# A helical minibinder against an EthD domain protein

The surface this binder covers, on an EthD domain-containing protein from Verruconis gallopava, is part helix and part sheet. Hydrophobic side chains from both form its floor, and polar and charged residues line its rim. The binder is a 91-residue helical miniprotein.

Target sequence: MTVTVTVLYPPGKFDLDYYLNKHIPLVAKVWGPKGMKDWRVVKNGPGPDGADAPYQIACVITFDSAESLQAALTDPGSKEVFEDPKNYTDEVSRKAIFLAGETVASG

Starting binder: SEKEKLLKEIENELVFYLMVALFLAVLPQIRNSENFPEILKKFADSMKEETGIELPEELLEALKNGDEKKAKEILEKIQDKIEEKIEEVEQ

Predicted starting complex, target first:
Amino acid sequence: MTVTVTVLYPPGKFDLDYYLNKHIPLVAKVWGPKGMKDWRVVKNGPGPDGADAPYQIACVITFDSAESLQAALTDPGSKEVFEDPKNYTDEVSRKAIFLAGETVASG
Amino acid sequence: SEKEKLLKEIENELVFYLMVALFLAVLPQIRNSENFPEILKKFADSMKEETGIELPEELLEALKNGDEKKAKEILEKIQDKIEEKIEEVEQ
């Protein structure tokens, strides 16, 4: 059964170029061998009322299993992944929300 | 500087929160493993290595017992404290 990690970043300074060209490749390098299947990054625009999205960037990562995610959490290389956000976010963006879930359907 | 030290503490606490939240999400699938004590020990060691933060005794006991409700309550309190620190830095 696949599991998901969803990361939601609030409004604030966010270096999307670094995120896509440095952070995501780092994550794929470290967690790809540990059962990470795929990722998706979404940049959210203003809502119908013109207001900023409550979360400007979302990333959804899937793992093959709970065991794969557990192994990724304890991989020594994960230290670099967890320390990298300082390179693309500021203080406000570090109020990111992390959700662990299960993919129940996809198209 | 004092601000740099506080920001580093916040970063470590956010990583701590992330690791516990993700471990708790997979706990139902791994708690009945024959090597669960080793898995939990490795997780706790990785937590200290990565963040410098030891699992609070109350949280560790909840994880050992598979008490998800208690662990979630503890994690929520930790998140609240992190939010308070972030608000202090933003002032």

All structures here are computed, and every verdict on binding comes from a prediction, not a measurement.

At the start, binder helix 1 lies along the floor. Its Val15, Leu18 and Met19 gather around target Phe82, Leu22 meets target Val5 and Leu73, and Val26 reaches target Ala66 and Leu69. Helix 2 runs past target Gln70 and Thr74. Each candidate carries several changes, all in the binder, and is compared with the parent, the best design so far.

## The two helices along the target's helical edge

Leu7His/Ile30Lys/Lys42His is computed to bind more weakly than the starting design. The model cannot place it confidently on the target. Only Lys42 had a steady contact, against target Thr74. The other changes make hydrophobic positions polar, which might disturb the binder's own packing.

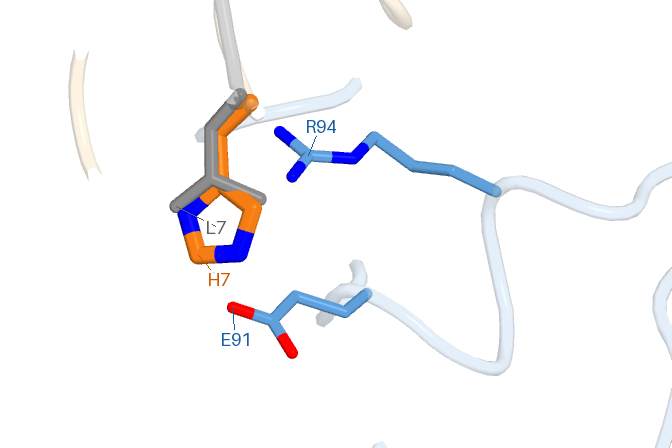
Leu7His overlaid on the parent's pose near target Glu91 and Arg94, with the old side chain gray, the new one orange and target residues blue. Here and below, any dashes link polar atoms that lie close in one sampled model; the text goes by what most predictions agree on, which may be fewer bonds.

The Phe43Gln/Glu50Pro candidate is predicted to be a worse binder than the parent. It too has no reliable pose. Phe43 only grazed target Thr74, and Glu50 target Lys79 and Phe82, so little direct contact was at stake. Losing an aromatic ring or putting proline into a helix could instead unsettle helix 2.

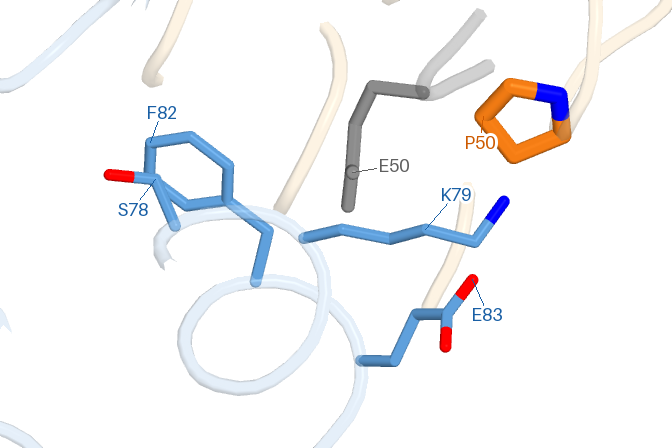
Glu50Pro overlaid on the parent's pose beside target Ser78, Lys79, Phe82 and Glu83.

Incorporating Glu11Ile/Leu22Met is expected to reduce affinity. The placement becomes uncertain. Glu11 merely brushed target Glu83 and Lys86, whereas Leu22 sat on target Val5 and Leu73, where a flexible methionine may fill the space less well than leucine.

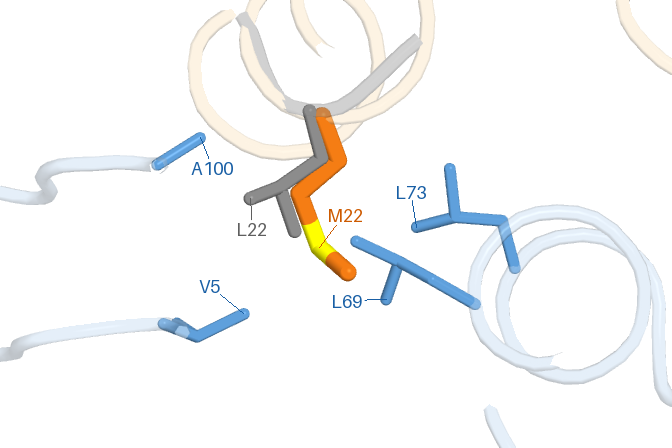
Leu22Met overlaid on the parent's pose among target Val5, Leu69, Leu73 and Ala100.

For Glu11Gln/Glu50Leu, the computation gives tighter binding, and this becomes the parent. Where Glu50 hardly made contact, Leu50 rests on target Pro76, with a backbone hydrogen bond to target Lys79. Gln11 just skims target Phe82, and binder Phe23 takes over from Ile39 against target Gln70. A better seated helix 2 is a plausible cause, though removing a negative charge near target Glu83 may also help.

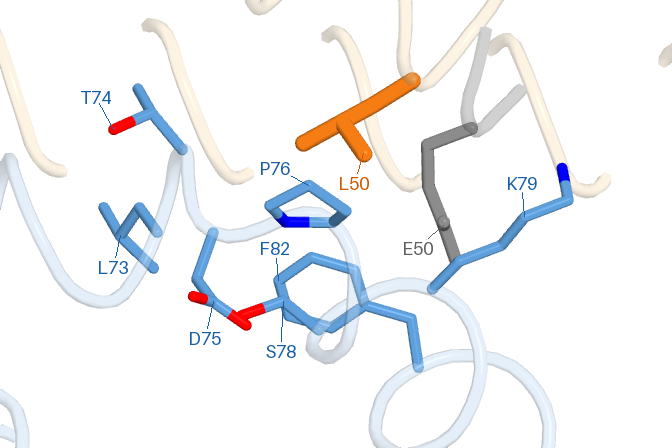
Glu50Leu beside target Leu73 through Pro76, Ser78, Lys79 and Phe82.

Leu14Ala/Phe36Leu/Leu50Val is modelled as a poorer binder than this new parent. No dependable pose emerges. Neither Leu14 nor Phe36 holds the target steadily in the parent, but Leu50 does. Valine is shorter and less comfortable in a helix, so it may fail to reach target Pro76.

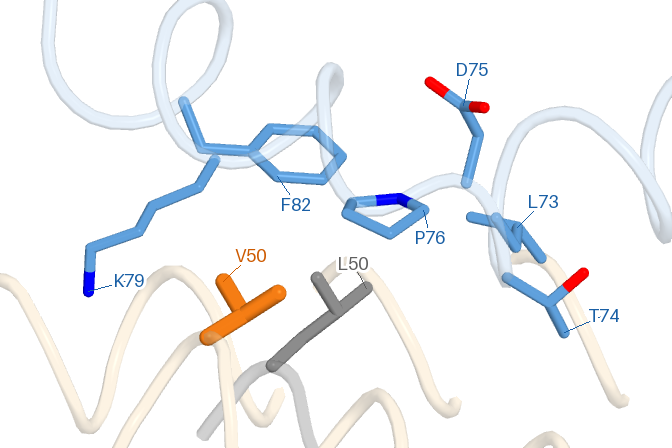
Leu50Val near target Asp75, Pro76, Lys79 and Phe82.

Introducing Phe23Ser/Phe43Glu should reduce affinity, according to the prediction. The binder's position is again unresolved. Phe23 lay against target Gln70, and Phe43 lightly touched both that residue and target Thr74. Replacing the two rings with polar groups probably strips packing from between the binder's helices as well as from the interface.

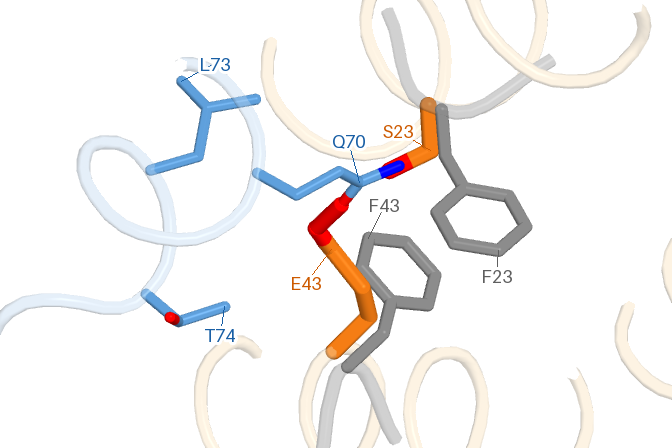
Phe43Glu and Phe23Ser facing target Gln70, Leu73 and Thr74.

Computed binding for Leu22Val/Phe23Tyr is weaker. Without a trustworthy pose, only the old contacts can guide us. Valine may fall short of target Val5 and Leu73, which Leu22 covered, while tyrosine adds a hydroxyl that needs a partner near target Gln70.

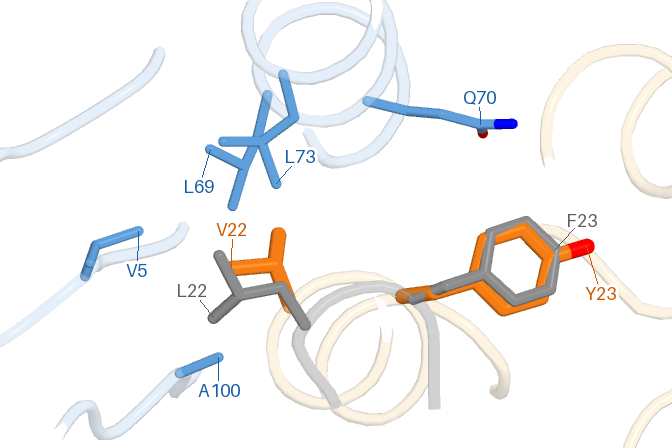
Leu22Val and Phe23Tyr with target Val5, Leu69, Gln70, Leu73 and Ala100.

The Leu50Lys/Glu83Ala candidate is predicted to bind about as well as the parent, which stays. Lys50 gives up target Pro76 but keeps the backbone hydrogen bond to target Lys79, lies along target Ser78 and Lys79, and hydrogen-bonds to the backbone of target Thr74 and Asp75. Binder Ala83, in helix 4, picks up target Arg94. Lysine's long stem and amine may thus offer an alternative to leucine's packing.

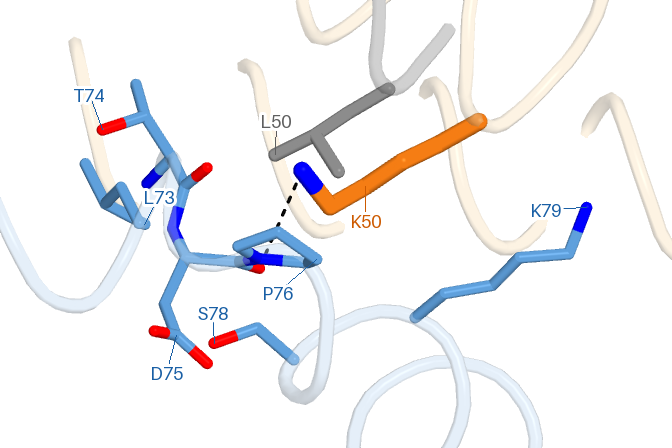
Leu50Lys beside target Thr74, Asp75, Pro76, Ser78 and Lys79.

Phe23Trp/Ser46Asn is expected to cut affinity sharply. The model finds no convincing placement. Phe23 sat against target Gln70 and Ser46 against target Thr74. Both replacements are larger, and they may hold the binder off this helical edge.

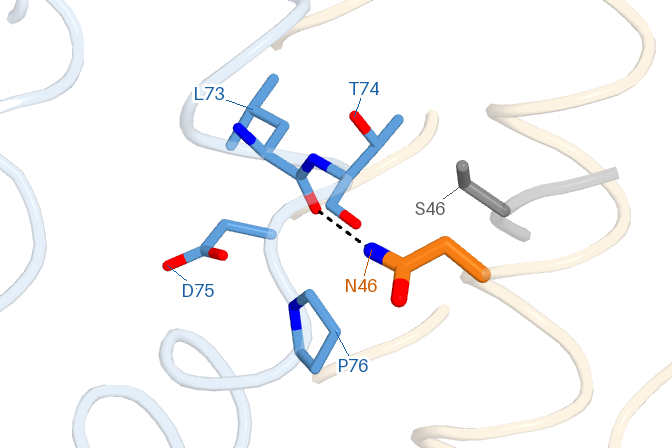
Ser46Asn next to target Leu73, Thr74, Asp75 and Pro76.

## Helix 1, the sheet and the Arg94 loop

With Leu14Glu/Val26Met/Gln79Arg, computed binding is far tighter, and the candidate becomes the parent. The pose shifts. Glu14 forms a salt bridge with target Arg94, where leucine had no steady contact, and Met26 lies on target Leu69 and Gln70, where valine met target Ala66. Binder Arg79, like the glutamine before it, has no stable partner.

In the new pose, binder Met19 gains target Leu73 and Ala21 gains target Phe98, while binder Lys8 loses a salt bridge to target Glu83. Charge pairing at one end of helix 1 and a longer hydrophobic reach at the other may reseat it, but their contributions cannot be separated.

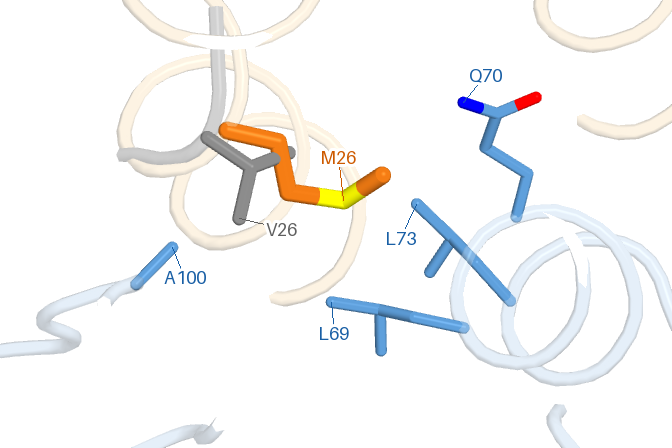
Val26Met with target Leu69, Gln70, Leu73 and Ala100, the old binder overlaid on the new pose.

The Val15Leu/Ala25Phe candidate is a much worse binder in the prediction. The pose moves again. Leu15 keeps target Phe82 but loses the valine's contact with target Glu83. Ala25 sat on target Phe98 and Leu99, whereas Phe25 lands on target Val3, Ala100 and Gly101. The Glu14 salt bridge goes, as does binder Leu18's contact with target Phe82, suggesting that the added bulk levers helix 1 out of place.

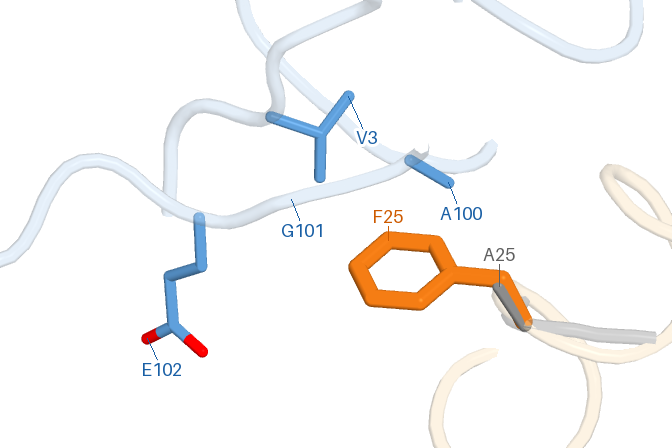
Ala25Phe with target Val3, Ala100, Gly101 and Glu102, the old binder overlaid on the new pose.

Incorporating Glu14Leu/Glu83Ser is predicted to lower affinity. Restoring leucine removes the salt bridge to target Arg94 and puts no steady contact in its place. Binder position 83 has no firm target contact before or after, so the lost charge pair is the likelier cause.

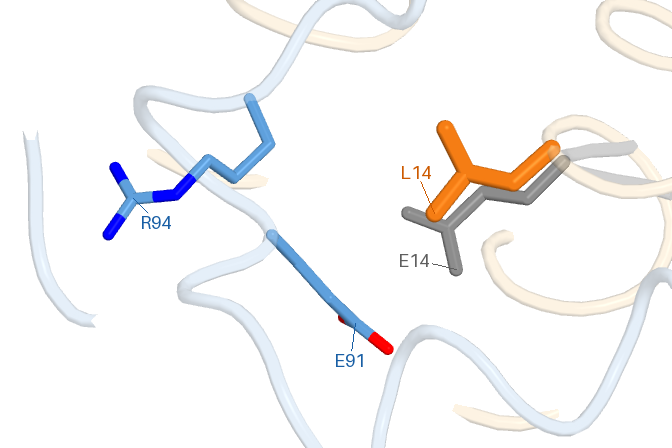
Glu14Leu near target Glu91 and Arg94.

Gln11Glu/Met19Tyr gives far weaker computed binding. Gln11 lay against target Glu83; glutamate only brushes target Lys86, perhaps repelled by its acidic neighbour. Tyr19 keeps methionine's contacts with target Leu73 and Phe82, adds target Ser78 and Lys79, and hydrogen-bonds to the backbone of the latter. The extra contacts may reflect crowding more than a good fit.

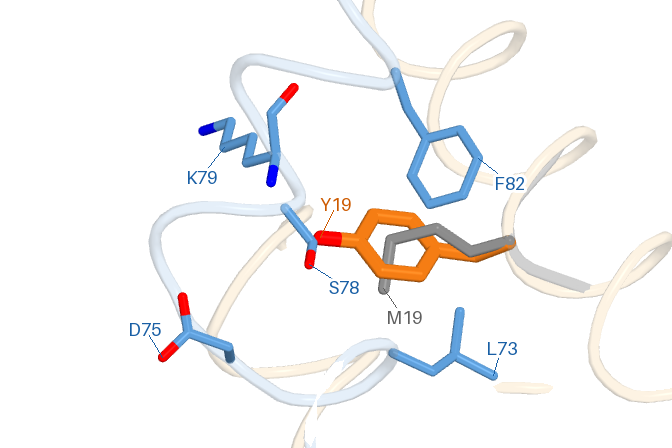
Met19Tyr among target Leu73, Asp75, Ser78, Lys79 and Phe82.

Lys42Ala/Glu83Arg is modelled as a far poorer binder than the parent. Position 42 only grazes target Thr74 with either side chain. Binder Arg83, however, comes up against target Arg94, where the glutamate had no steady contact, and the like charges probably repel. At the other end of the site, binder Gln29 loses its packing against target Ala100.

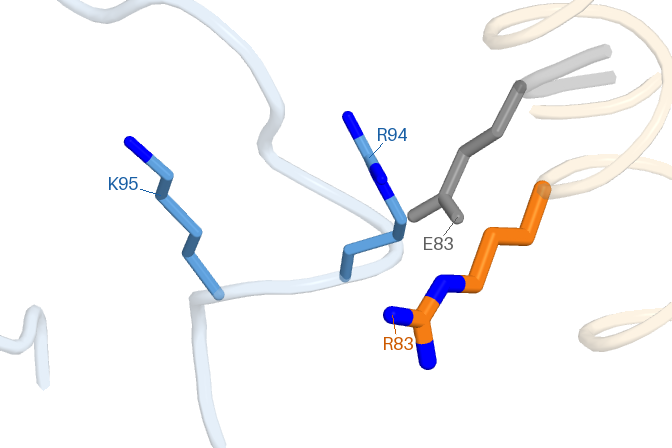
Binder Glu83Arg facing target Arg94 and Lys95.

Met19Tyr/Met26Phe is expected to reduce affinity greatly. Tyr19 again spreads onto target Ser78 and Lys79, now hydrogen-bonding to the backbone of target Asp75 as well as Lys79. Phe26 keeps target Leu69 but trades Gln70 for Val3, Val5 and Ala100. Meanwhile binder Phe23 loses target Leu73, and Gln29 lets go of target Ala100. Tyr19 is common to two large predicted losses, which makes it suspect, although rigid rings may fit poorly at both positions.

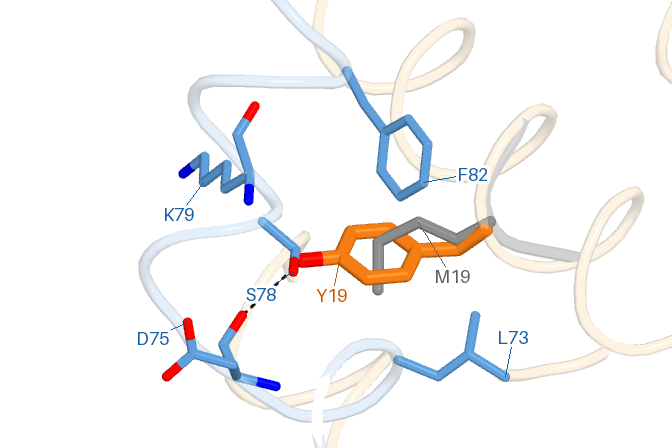
Met19Tyr, in the candidate with Met26Phe, beside target Leu73, Asp75, Ser78, Lys79 and Phe82.

## The borders of the hydrophobic floor

The computation gives weaker binding for Ala25Ile/Phe43Asn/Leu50His. His50 preserves leucine's contacts and adds packing on target Lys79, and Ile25 extends alanine's footprint to target Ala100. Asn43 exchanges the ring's contact with target Leu73 for a hydrogen bond to target Gln70. Binder Met19, Ala21 and Leu22 lose target Leu73, Phe98 and Val5, respectively, so gains at the border seem to cost central packing.

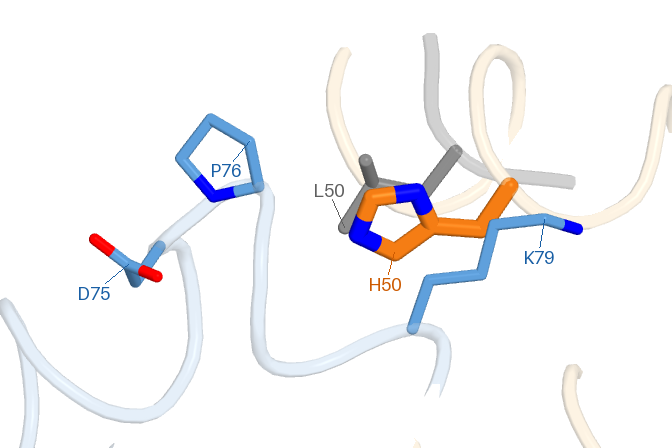
Leu50His against target Asp75, Pro76 and Lys79.

The Glu14Asp/Ala25Pro candidate is predicted to bind much less well than the parent. Asp14 retains the salt bridge to target Arg94. Pro25 leaves target Phe98 and Leu99 for Ala100, and binder Gln29 loses both its packing and its hydrogen bond there. Proline distorting helix 1 is the readier explanation, though aspartate is also a poorer helix former than glutamate.

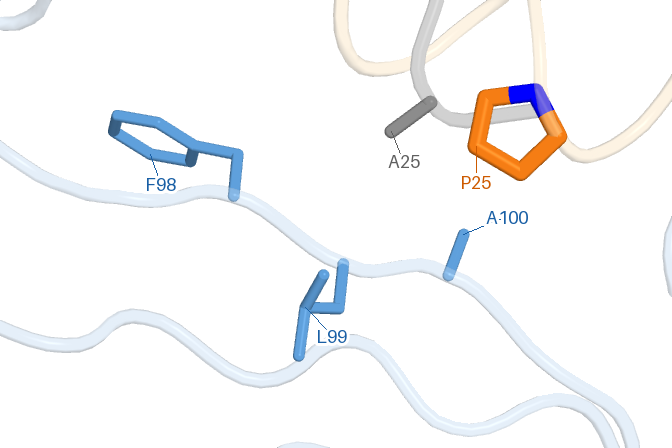
Ala25Pro over target Phe98, Leu99 and Ala100.

Incorporating Ile39Leu/Arg79Lys is expected to weaken binding. Leu39 only skims target Gln70, which isoleucine packed against. Yet binder Lys79 gains contact with target Arg94, Phe23 with target Gln70, and Gln29 with target Gly101. Bringing lysine up to an arginine could be costly, but the contacts do not clearly explain this result.

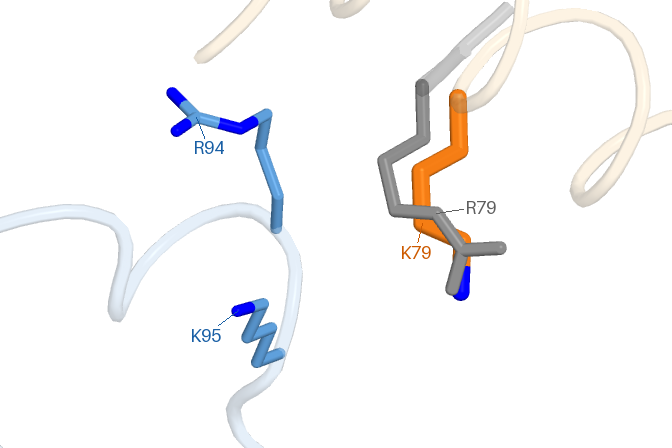
Binder Arg79Lys near target Arg94 and Lys95.

Leu18Asp/Gln29Leu is computed to bind more tightly and is carried forward. Leu29 gives up glutamine's hydrogen bond to the backbone of target Ala100 but covers target Val3, Ala100 and Gly101, while binder Ile30 gains target Gln70. Asp18 still lies against target Phe82 and Phe98, an odd setting for a carboxylate, and binder Gln11 loses target Glu83. Better packing at the sheet is the more natural explanation, but neither change is tested alone.

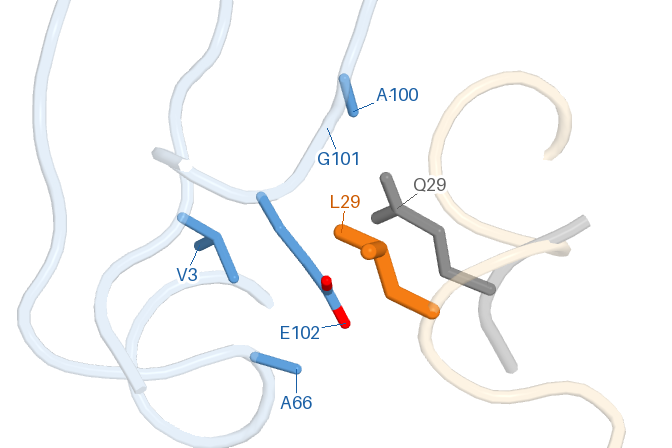
Gln29Leu with target Val3, Ala66, Ala100, Gly101 and Glu102.

## What this surface asks of a binder

That last candidate is the best overall. It carries Glu11Gln/Leu14Glu/Leu18Asp/Val26Met/Gln29Leu/Glu50Leu/Gln79Arg, has a confidently modelled interface, and is predicted to bind far better than the starting design.

Final binder: SEKEKLLKEIQNEEVFYDMVALFLAMLPLIRNSENFPEILKKFADSMKELTGIELPEELLEALKNGDEKKAKEILEKIRDKIEEKIEEVEQ

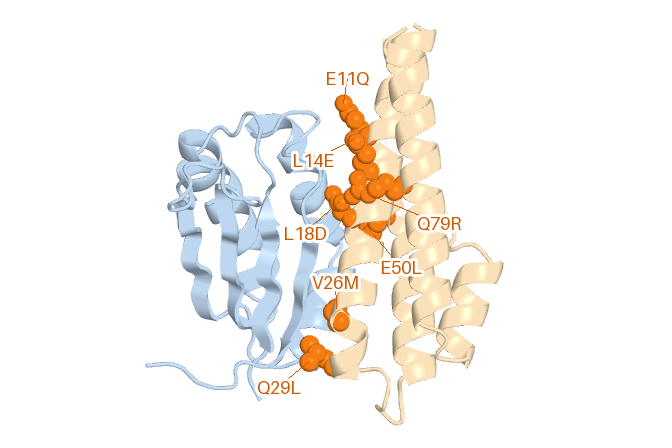
The final complex, with the target pale blue, the binder pale orange and side chains that differ from the start as orange spheres.

Because changes always come in groups, the preferences at single positions are inferences. The predictions favor a hydrophobic stripe along binder helix 1: Val15 and Met19 on target Phe82, Leu22 on target Val5, Leu73 and Phe98, flexible Met26 on target Leu69 and Gln70, and Leu29 on target Val3, Ala100 and Gly101. Binder position 25 does best as a small alanine against the sheet. Along the helical edge, they favor binder Phe23 and Phe43 on target Leu73, Ile39 on target Gln70, a small Ser46 on target Thr74, and leucine, or possibly lysine, at position 50.

Near target Arg94 and Lys95, the predictions lean toward acidic binder residues, with a caveat. In the final model, binder Glu83 pairs with target Lys95, but Glu14 no longer shows its bridge to target Arg94, and both it and binder Glu90 sit close to the like-charged target Glu91.

The predictions argue against proline in the contact helices, polar replacements for binder Phe23 or Phe43, aromatic rings at binder positions 19, 25 and 26, and a positive charge pressed against target Arg94. Added contacts at the rim appear worthwhile only when helix 1 stays seated on the hydrophobic floor.